Changing a minibinder against a Helotiales cupin protein

The target is a Cupin 2 conserved barrel domain-containing protein from Helotiales, possibly a single domain of it: MTSSFPSTVRHITVNSPDGTSSFLDTPPPPTNSPNPLMQISYIYSNPANFSIAENTDLKYHESAPTTGPIRSFAPAGASTCVVLDFAPNPTGEEGFMHRTTTLDYVFIMDGELELALDSGEKRIVRKGDVVLQRECMHSWKNISKTEPARFAAVGLGTAGAVEGTMEFSKK

The starting minibinder has 69 residues: MRGKLLVHMKIKNKSGIEYELEIREAEDPRKAEIILRNLETGKEHSIIVPKADAIVDGMSIMWEVRHMP

Folding the sequences together gives this model.
């Protein structure tokens, strides 16, 4: 499914050897859709302790769709930045409860979304709201039957998961 | 022996049957193992996928599970 929003445009800067800053000619971000209601645009990814020198961060990011483990999941110290589009939800599909070993900065850019936690608590978050997800078990749902929603997120891989939070299966 | 757990997902299908999905490190550091478990029967199925796409693949599988007849 294609998003109801215009494609996200990335403006990426680059420094010349003499230190002058300019804009890179940046293609549209790659996208993926796990289901008819969601589209992910991949904005940027960095390994732990990344460097800008010699554009090594750009080279790493450009390789991530084919070789990098980071695009889907940021390991400790690494980061990934995505834009997530939610289609209108006429049937009221629930989100999927999930947890990752990340600290996620989530910025609601348009529309309204329901954030649900495994405690049973739910909040409606709106354009301009910020959510900080600290390795939580959560789900996202677009509550509108007619309007799309969008957020941007930066997920930072944590150095050590809280004991027990990532031990879901038992023998 | 299974690798480190990276992602845990939970879902009920239309019949109320509970499933969980785990994404774990595989032996190959560029790969991940996706494990789908039926919590009523204990049956598991697993596949190995490129790590870069694993969370999207996991969500797609959960979507299919939710909508199975």
């Amino acid at each position: 499914m294609t998003s109801s929003f215009p494609s996200t445009v990335r403006h990426i800067t680059v420094n010349s050897p003499d230190g002058t800053s300019s804009f890179l000619d940046t293609p549209p971000p790659p996208t993926n859709s796990p289901n008819p209601l969601m589209q992910i645009s991949y904005i940027y990814s960095n390994p732990a302790n990344f460097s800008i020198a010699e554009n090594t961060d750009l080279k790493y990011h450009e390789s991530a769709p084919t070789t990098g483990p980071i695009r889907s999941f940021a390991p400790a110290g690494a980061s990934t930045c995505v834009v997530l589009d939610f289609a209108p939800n006429p049937t009221g599909e629930e989100g999927f409860m999930h947890r990752t070993t990340t600290l996620d900065y989530v910025f609601i850019m348009d529309g309204e979304l329901e954030l649900a936690l495994d405690s049973g608590e739910k909040r409606i978050v709106r354009k301009g709201d910020v959510v900080l997800q600290r390795e939580c078990m959560h789900s996202w749902k677009n509550i509108s039957k007619t309007e799309p929603a969008r957020f941007a997120a930066v997920g930072l891989g944590t150095a050590g998961a809280v004991e027990g939070t990532m031990e879901f299966s038992k023998k | 022996m299974r690798g480190k757990l990276l992602v845990h997902m939970k879902i009920k299908n239309k019949s109320g049957i509970e499933y969980e999905l785990e994404i774990r490190e595989a032996e190959d550091p560029r790969k991940a193992e996706i494990i789908l478990r039926n919590l009523e029967t204990g049956k598991e199925h697993s596949i190995i996928v490129p790590k870069a796409d694993a969370i999207v693949d996991g969500m797609s599988i959960m979507w299919e599970v939710r909508h199975m007849p």

All structures and binding outcomes here are computational estimates, and none has been measured.

The binder's first strand pairs with the target's backbone at M97 and R99. Its helix runs past target loops containing R71 and S72, N32 to L37, and E93 to F96. Changes always refer to binder residues.

1. What is modeled first is L6V/M9Q/A54G, and it appears to impair binding. Binder V6 still meets target F73, but Q9 trades packing on target H98 for contacts with M97, and G54 gives up a faint touch on target S72. The backbone hydrogen bond to target R99 also disappears. Disturbed strand pairing may be the cost, though no single change can be blamed.

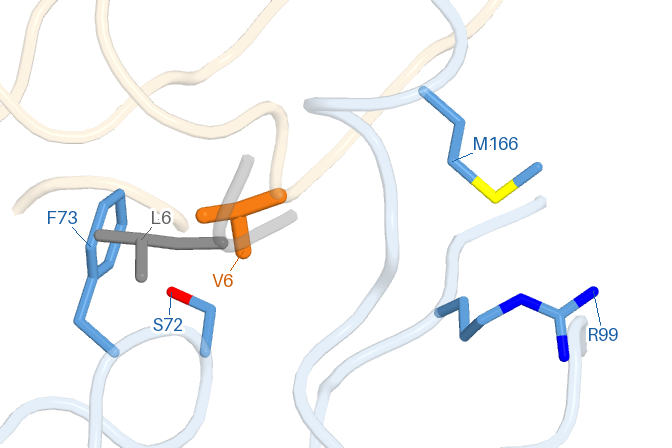
L6V near target F73 and R99, with the old side chain gray, the new one orange and target residues blue. The close-ups each come from a single predicted structure, whose polar contacts are dashed; the description keeps to bonds found in a majority of the models.

2. R66I makes predicted binding essentially no different. On the binder's helix, arginine forms a salt bridge with target E93 and hydrogen bonds to the E94 and G95 backbone. Isoleucine keeps only the packing on target F96, which suggests that those polar contacts are dispensable here. The starting design stays.

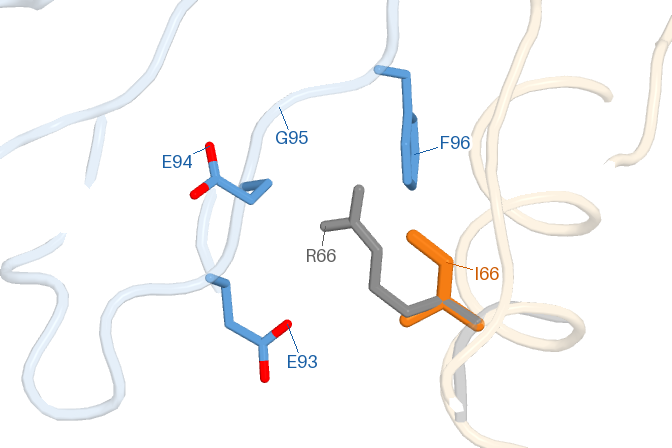
R66I beside target E93, E94, G95 and F96.

3. All told, the R24Q variant is predicted to bind more weakly. This second-strand arginine only grazes target S169, and glutamine makes no lasting contact. The binder shifts and loses its backbone hydrogen bond to target R99, but the local contacts do not explain why.

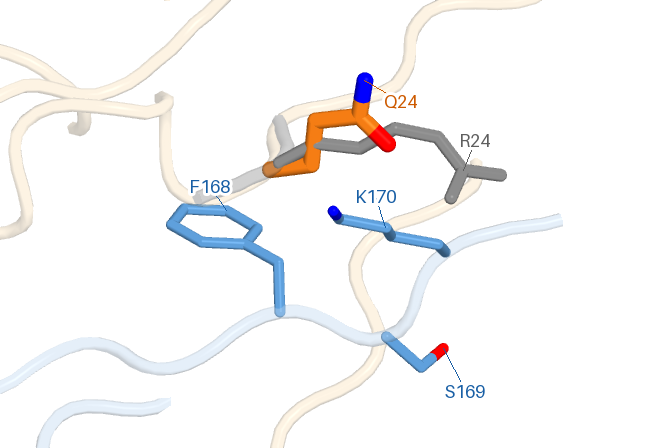
R24Q near target F168, S169 and K170, with the old binder laid onto the new pose.

4. The change modeled here is V56N, and it appears to enhance binding. Asparagine, polar and similar in size to valine, rests against the same target residues, N32 and P34. Away from this helix position, binder K4 and L5 gain hydrogen bonds with target T158 and T101, while binder D53 loses its salt bridge to target R71. The benefit may therefore be indirect. This becomes the best design so far.

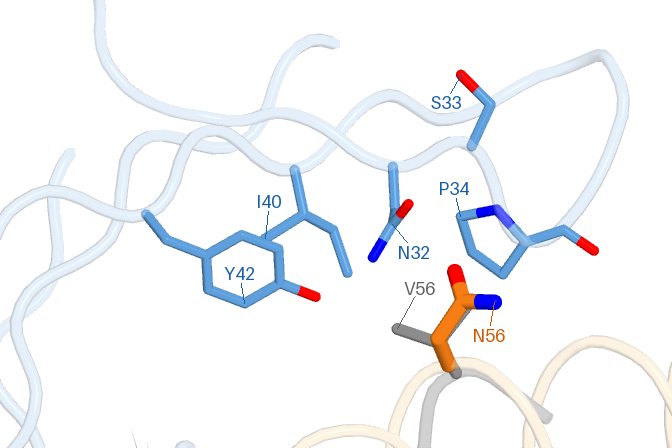
V56N beside target N32, S33 and P34.

5. I11Y/A52Y/R66D makes predicted binding far weaker. Binder Y11 retains contact with target F96, and Y52 presses on target P65 and R71, where alanine hardly reaches. Binder D66 replaces the salt bridge to target E93 with a nearby negative charge. Repulsion is a plausible cause, although the tyrosines may contribute.

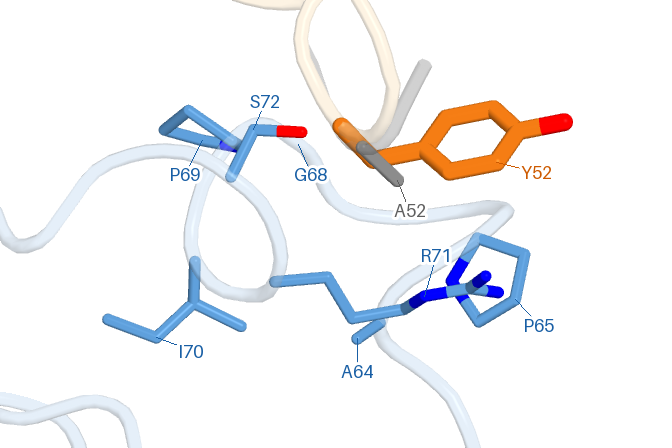
A52Y among target P65, R71 and S72.

6. Overall, the N56L variant is expected to bind far more weakly. Leucine keeps contact with target P34 but loses N32, and the binder adopts a different pose. This spot may have room for valine or asparagine but not for a bulkier hydrophobic group.

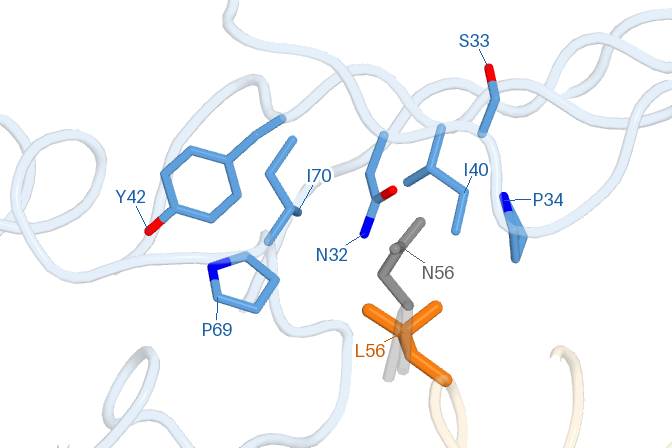
N56L near target N32, P34, I40 and Y42.

7. What is modeled in this case is I11G/L21M/K51D, and it appears to strengthen binding. In the binder's first strand, G11 gives up contact with target F96 and M9 takes it on. Second-strand position 21 has no stable target contact either way, and helix position 51 only skims the loop around target I70, before and after its charge reverses. Credit cannot be divided, and all three changes join V56N in the best design so far.

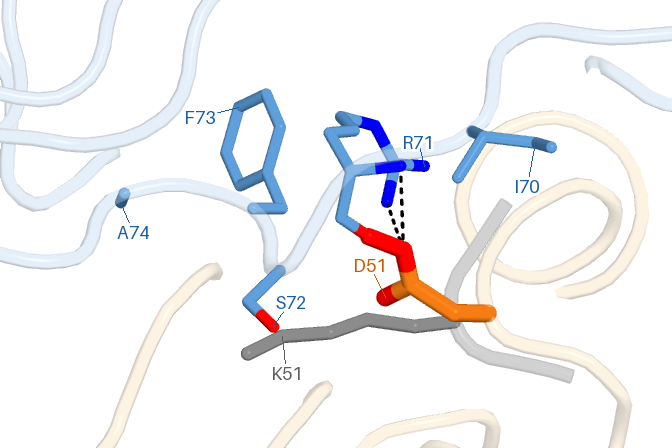
K51D beside target I70, S72 and F73.

8. K10Y leaves computed binding about the same and is not kept. Tyrosine preserves this strand position's backbone hydrogen bond to target M97 and its packing on M137, and also reaches F168. Lost packing at binder L6 and H8 may offset that addition.

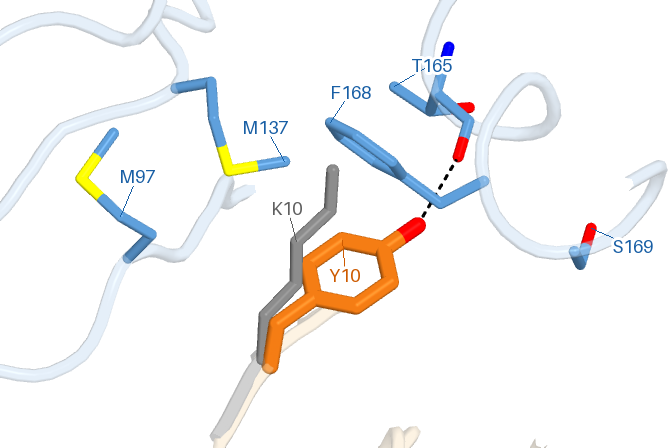
K10Y with target M97, M137 and F168.

9. On balance, the K10Y/D51K/N56V variant is predicted to bind no differently. Binder Y10 holds lysine's contacts, K51 settles against target P69, and V56 meets target N32 and P34. Valine returns without a net penalty, so asparagine's earlier advantage may depend on context or be balanced by the other changes.

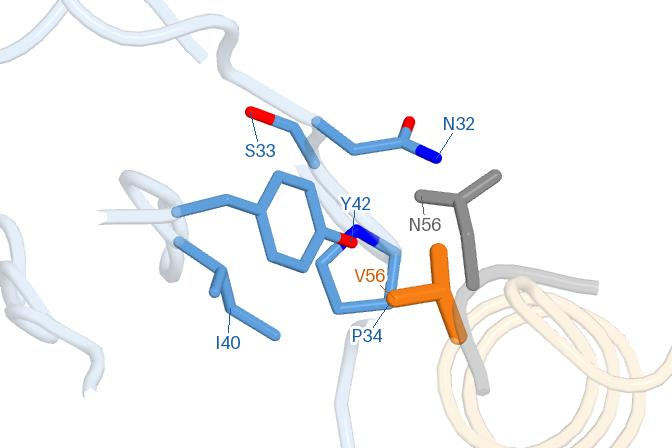
N56V near target N32, S33 and P34.

10. The modeled change is H8R, and it appears to leave binding unaffected. The strand's backbone bond to target R99 persists, while the side chain moves from target M137 to a salt bridge with E163. Binder R24 loses its own bridge to that glutamate, so one arginine probably just substitutes for another.

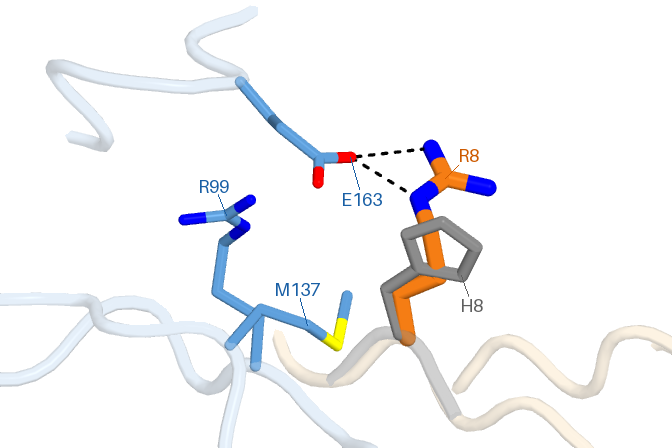
H8R with target R99, M137 and E163.

11. L6I makes no real difference to predicted binding. Both isomers lie against target F73 and keep a backbone hydrogen bond with T101, suggesting that this strand position accepts either hydrophobic shape.

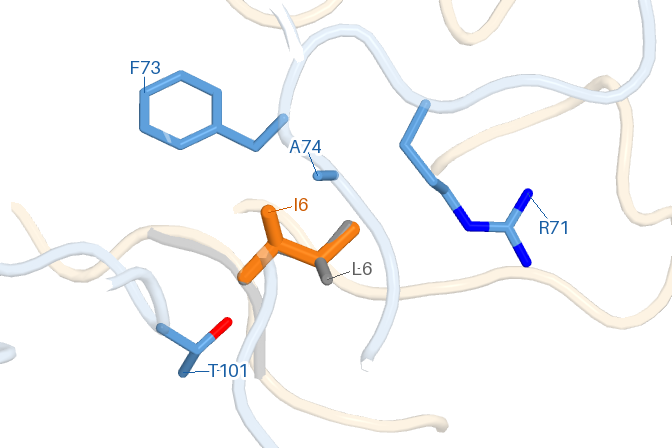
L6I beside target F73 and T101.

12. All told, the K10F/D51K/N56V variant is computed to bind about as well as the best design so far. Binder F10 and V56 retain their predecessors' contacts, and K51 leans on target I70. The pose shifts, gaining a backbone bond to target R71 and losing the one from binder L5 to target T101, perhaps an even trade.

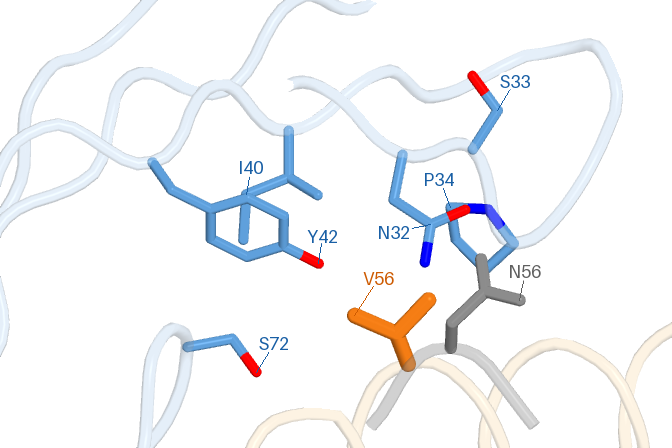
N56V with target N32, P34 and S72.

13. Modeled together, H8R/K10H/D51V appears to leave binding unchanged. Both strand positions let go of target M137 but keep their backbone bonds. Binder H10 now meets target M166, and V51 sits against target P69 and I70. Pairing seems to matter more than side-chain identity at positions 8 and 10.

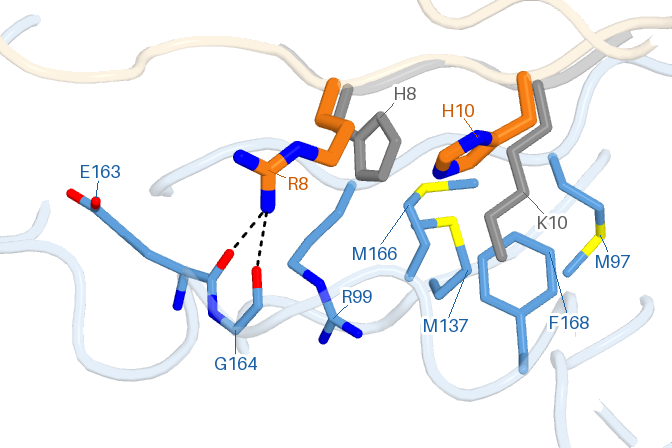
H8R/K10H near target M97, R99, M137 and M166.

14. D51E makes expected binding no different. The longer acid reaches target R71 and hydrogen bonds to the S72 backbone, where aspartate only brushes the loop. Binder L5 and R24 lose contact with target E163, which may cancel the gain.

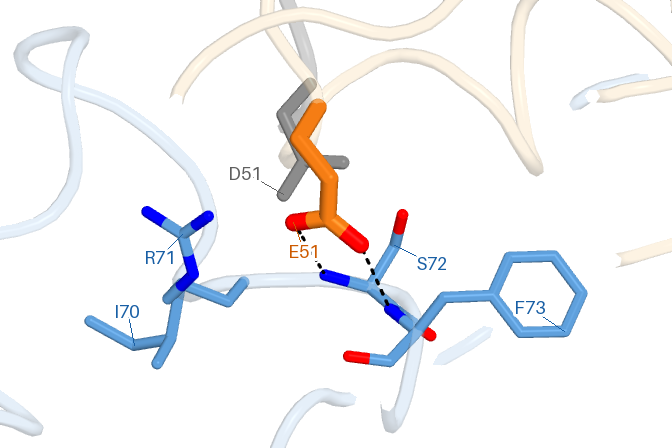
D51E beside target R71 and S72.

15. Overall, the D51Q variant is predicted to bind much the same. Neutral glutamine rests on target S72 and hydrogen bonds to it, so a negative charge appears unnecessary at binder position 51.

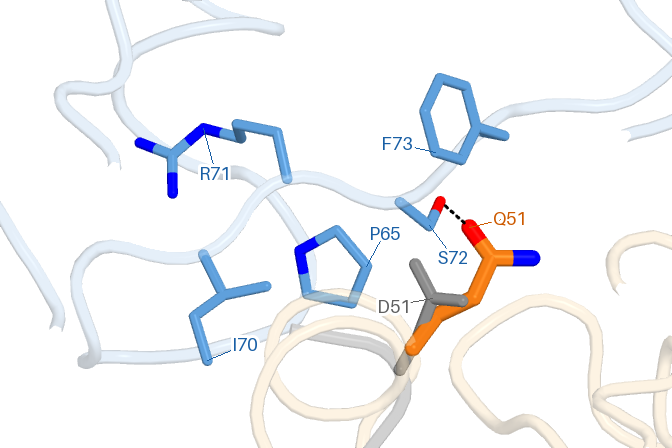
D51Q near target I70, S72 and F73.

16. What is modeled here is S60I, and it appears not to affect binding. On the helix, serine's hydrogen bond to the backbone of target P34 gives way to packing against that proline. Nonpolar contact may compensate for the lost bond.

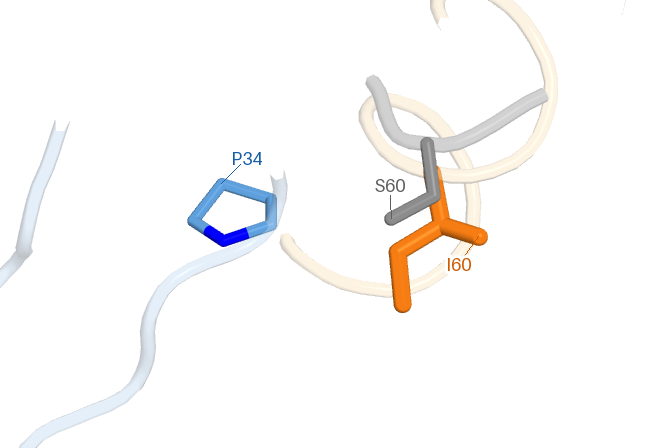
S60I beside target P34.

17. A52L leaves predicted binding about level. This helix alanine sits against target P65, whereas leucine only grazes I70. The extra hydrophobic bulk seems to find no snug place in the loop.

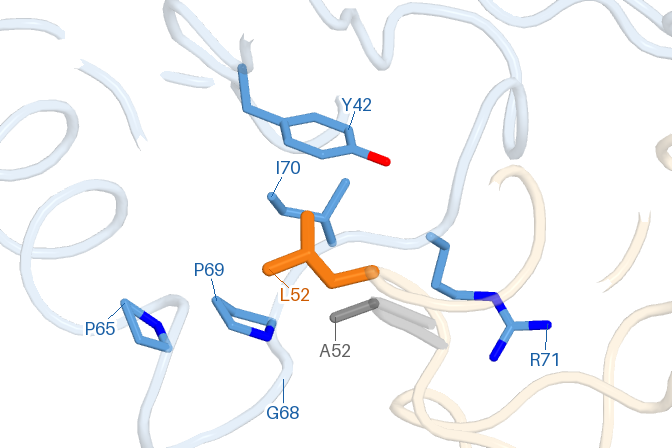
A52L near target P65, P69 and I70.

The best design overall is variant 7, which carries I11G/L21M/K51D/V56N. It has a confidently modeled interface and is predicted to bind far better than the start: MRGKLLVHMKGKNKSGIEYEMEIREAEDPRKAEIILRNLETGKEHSIIVPDADAINDGMSIMWEVRHMP

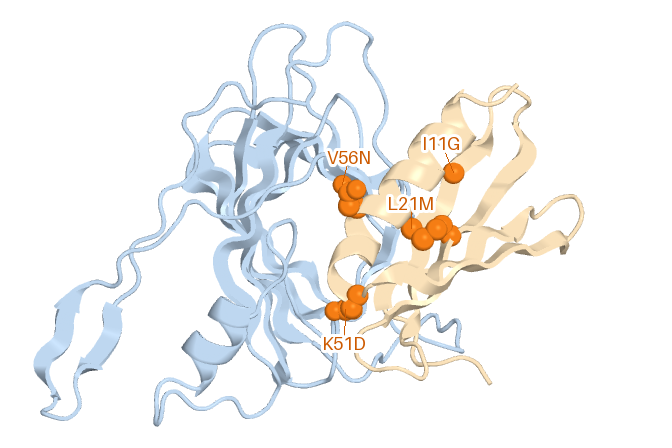
The final complex, with the target pale blue, the binder pale orange and the side chains that differ from the start as orange spheres.

The predictions favor a binder whose strand pairs through positions 6, 8 and 10 with target T101, R99 and M97. Side chains at 8 and 10 can vary, while hydrophobic ones at 6, 7 and 9 cover target F73, T100, F96 and H98. Along the binder's helix, M59, M62 and W63 supply nonpolar and aromatic surface for the target's P34 and F96 loops, although no variant tests them.

Binder position 56 favors a compact residue, asparagine or in some backgrounds valine, and position 24 favors arginine over glutamine. Position 51 is permissive, and positions 60 and 66 tolerate isoleucine. The predictions argue against leucine at 56 and, less certainly because other changes accompany them, against glutamine at 9 or an acid at 66 facing target E93.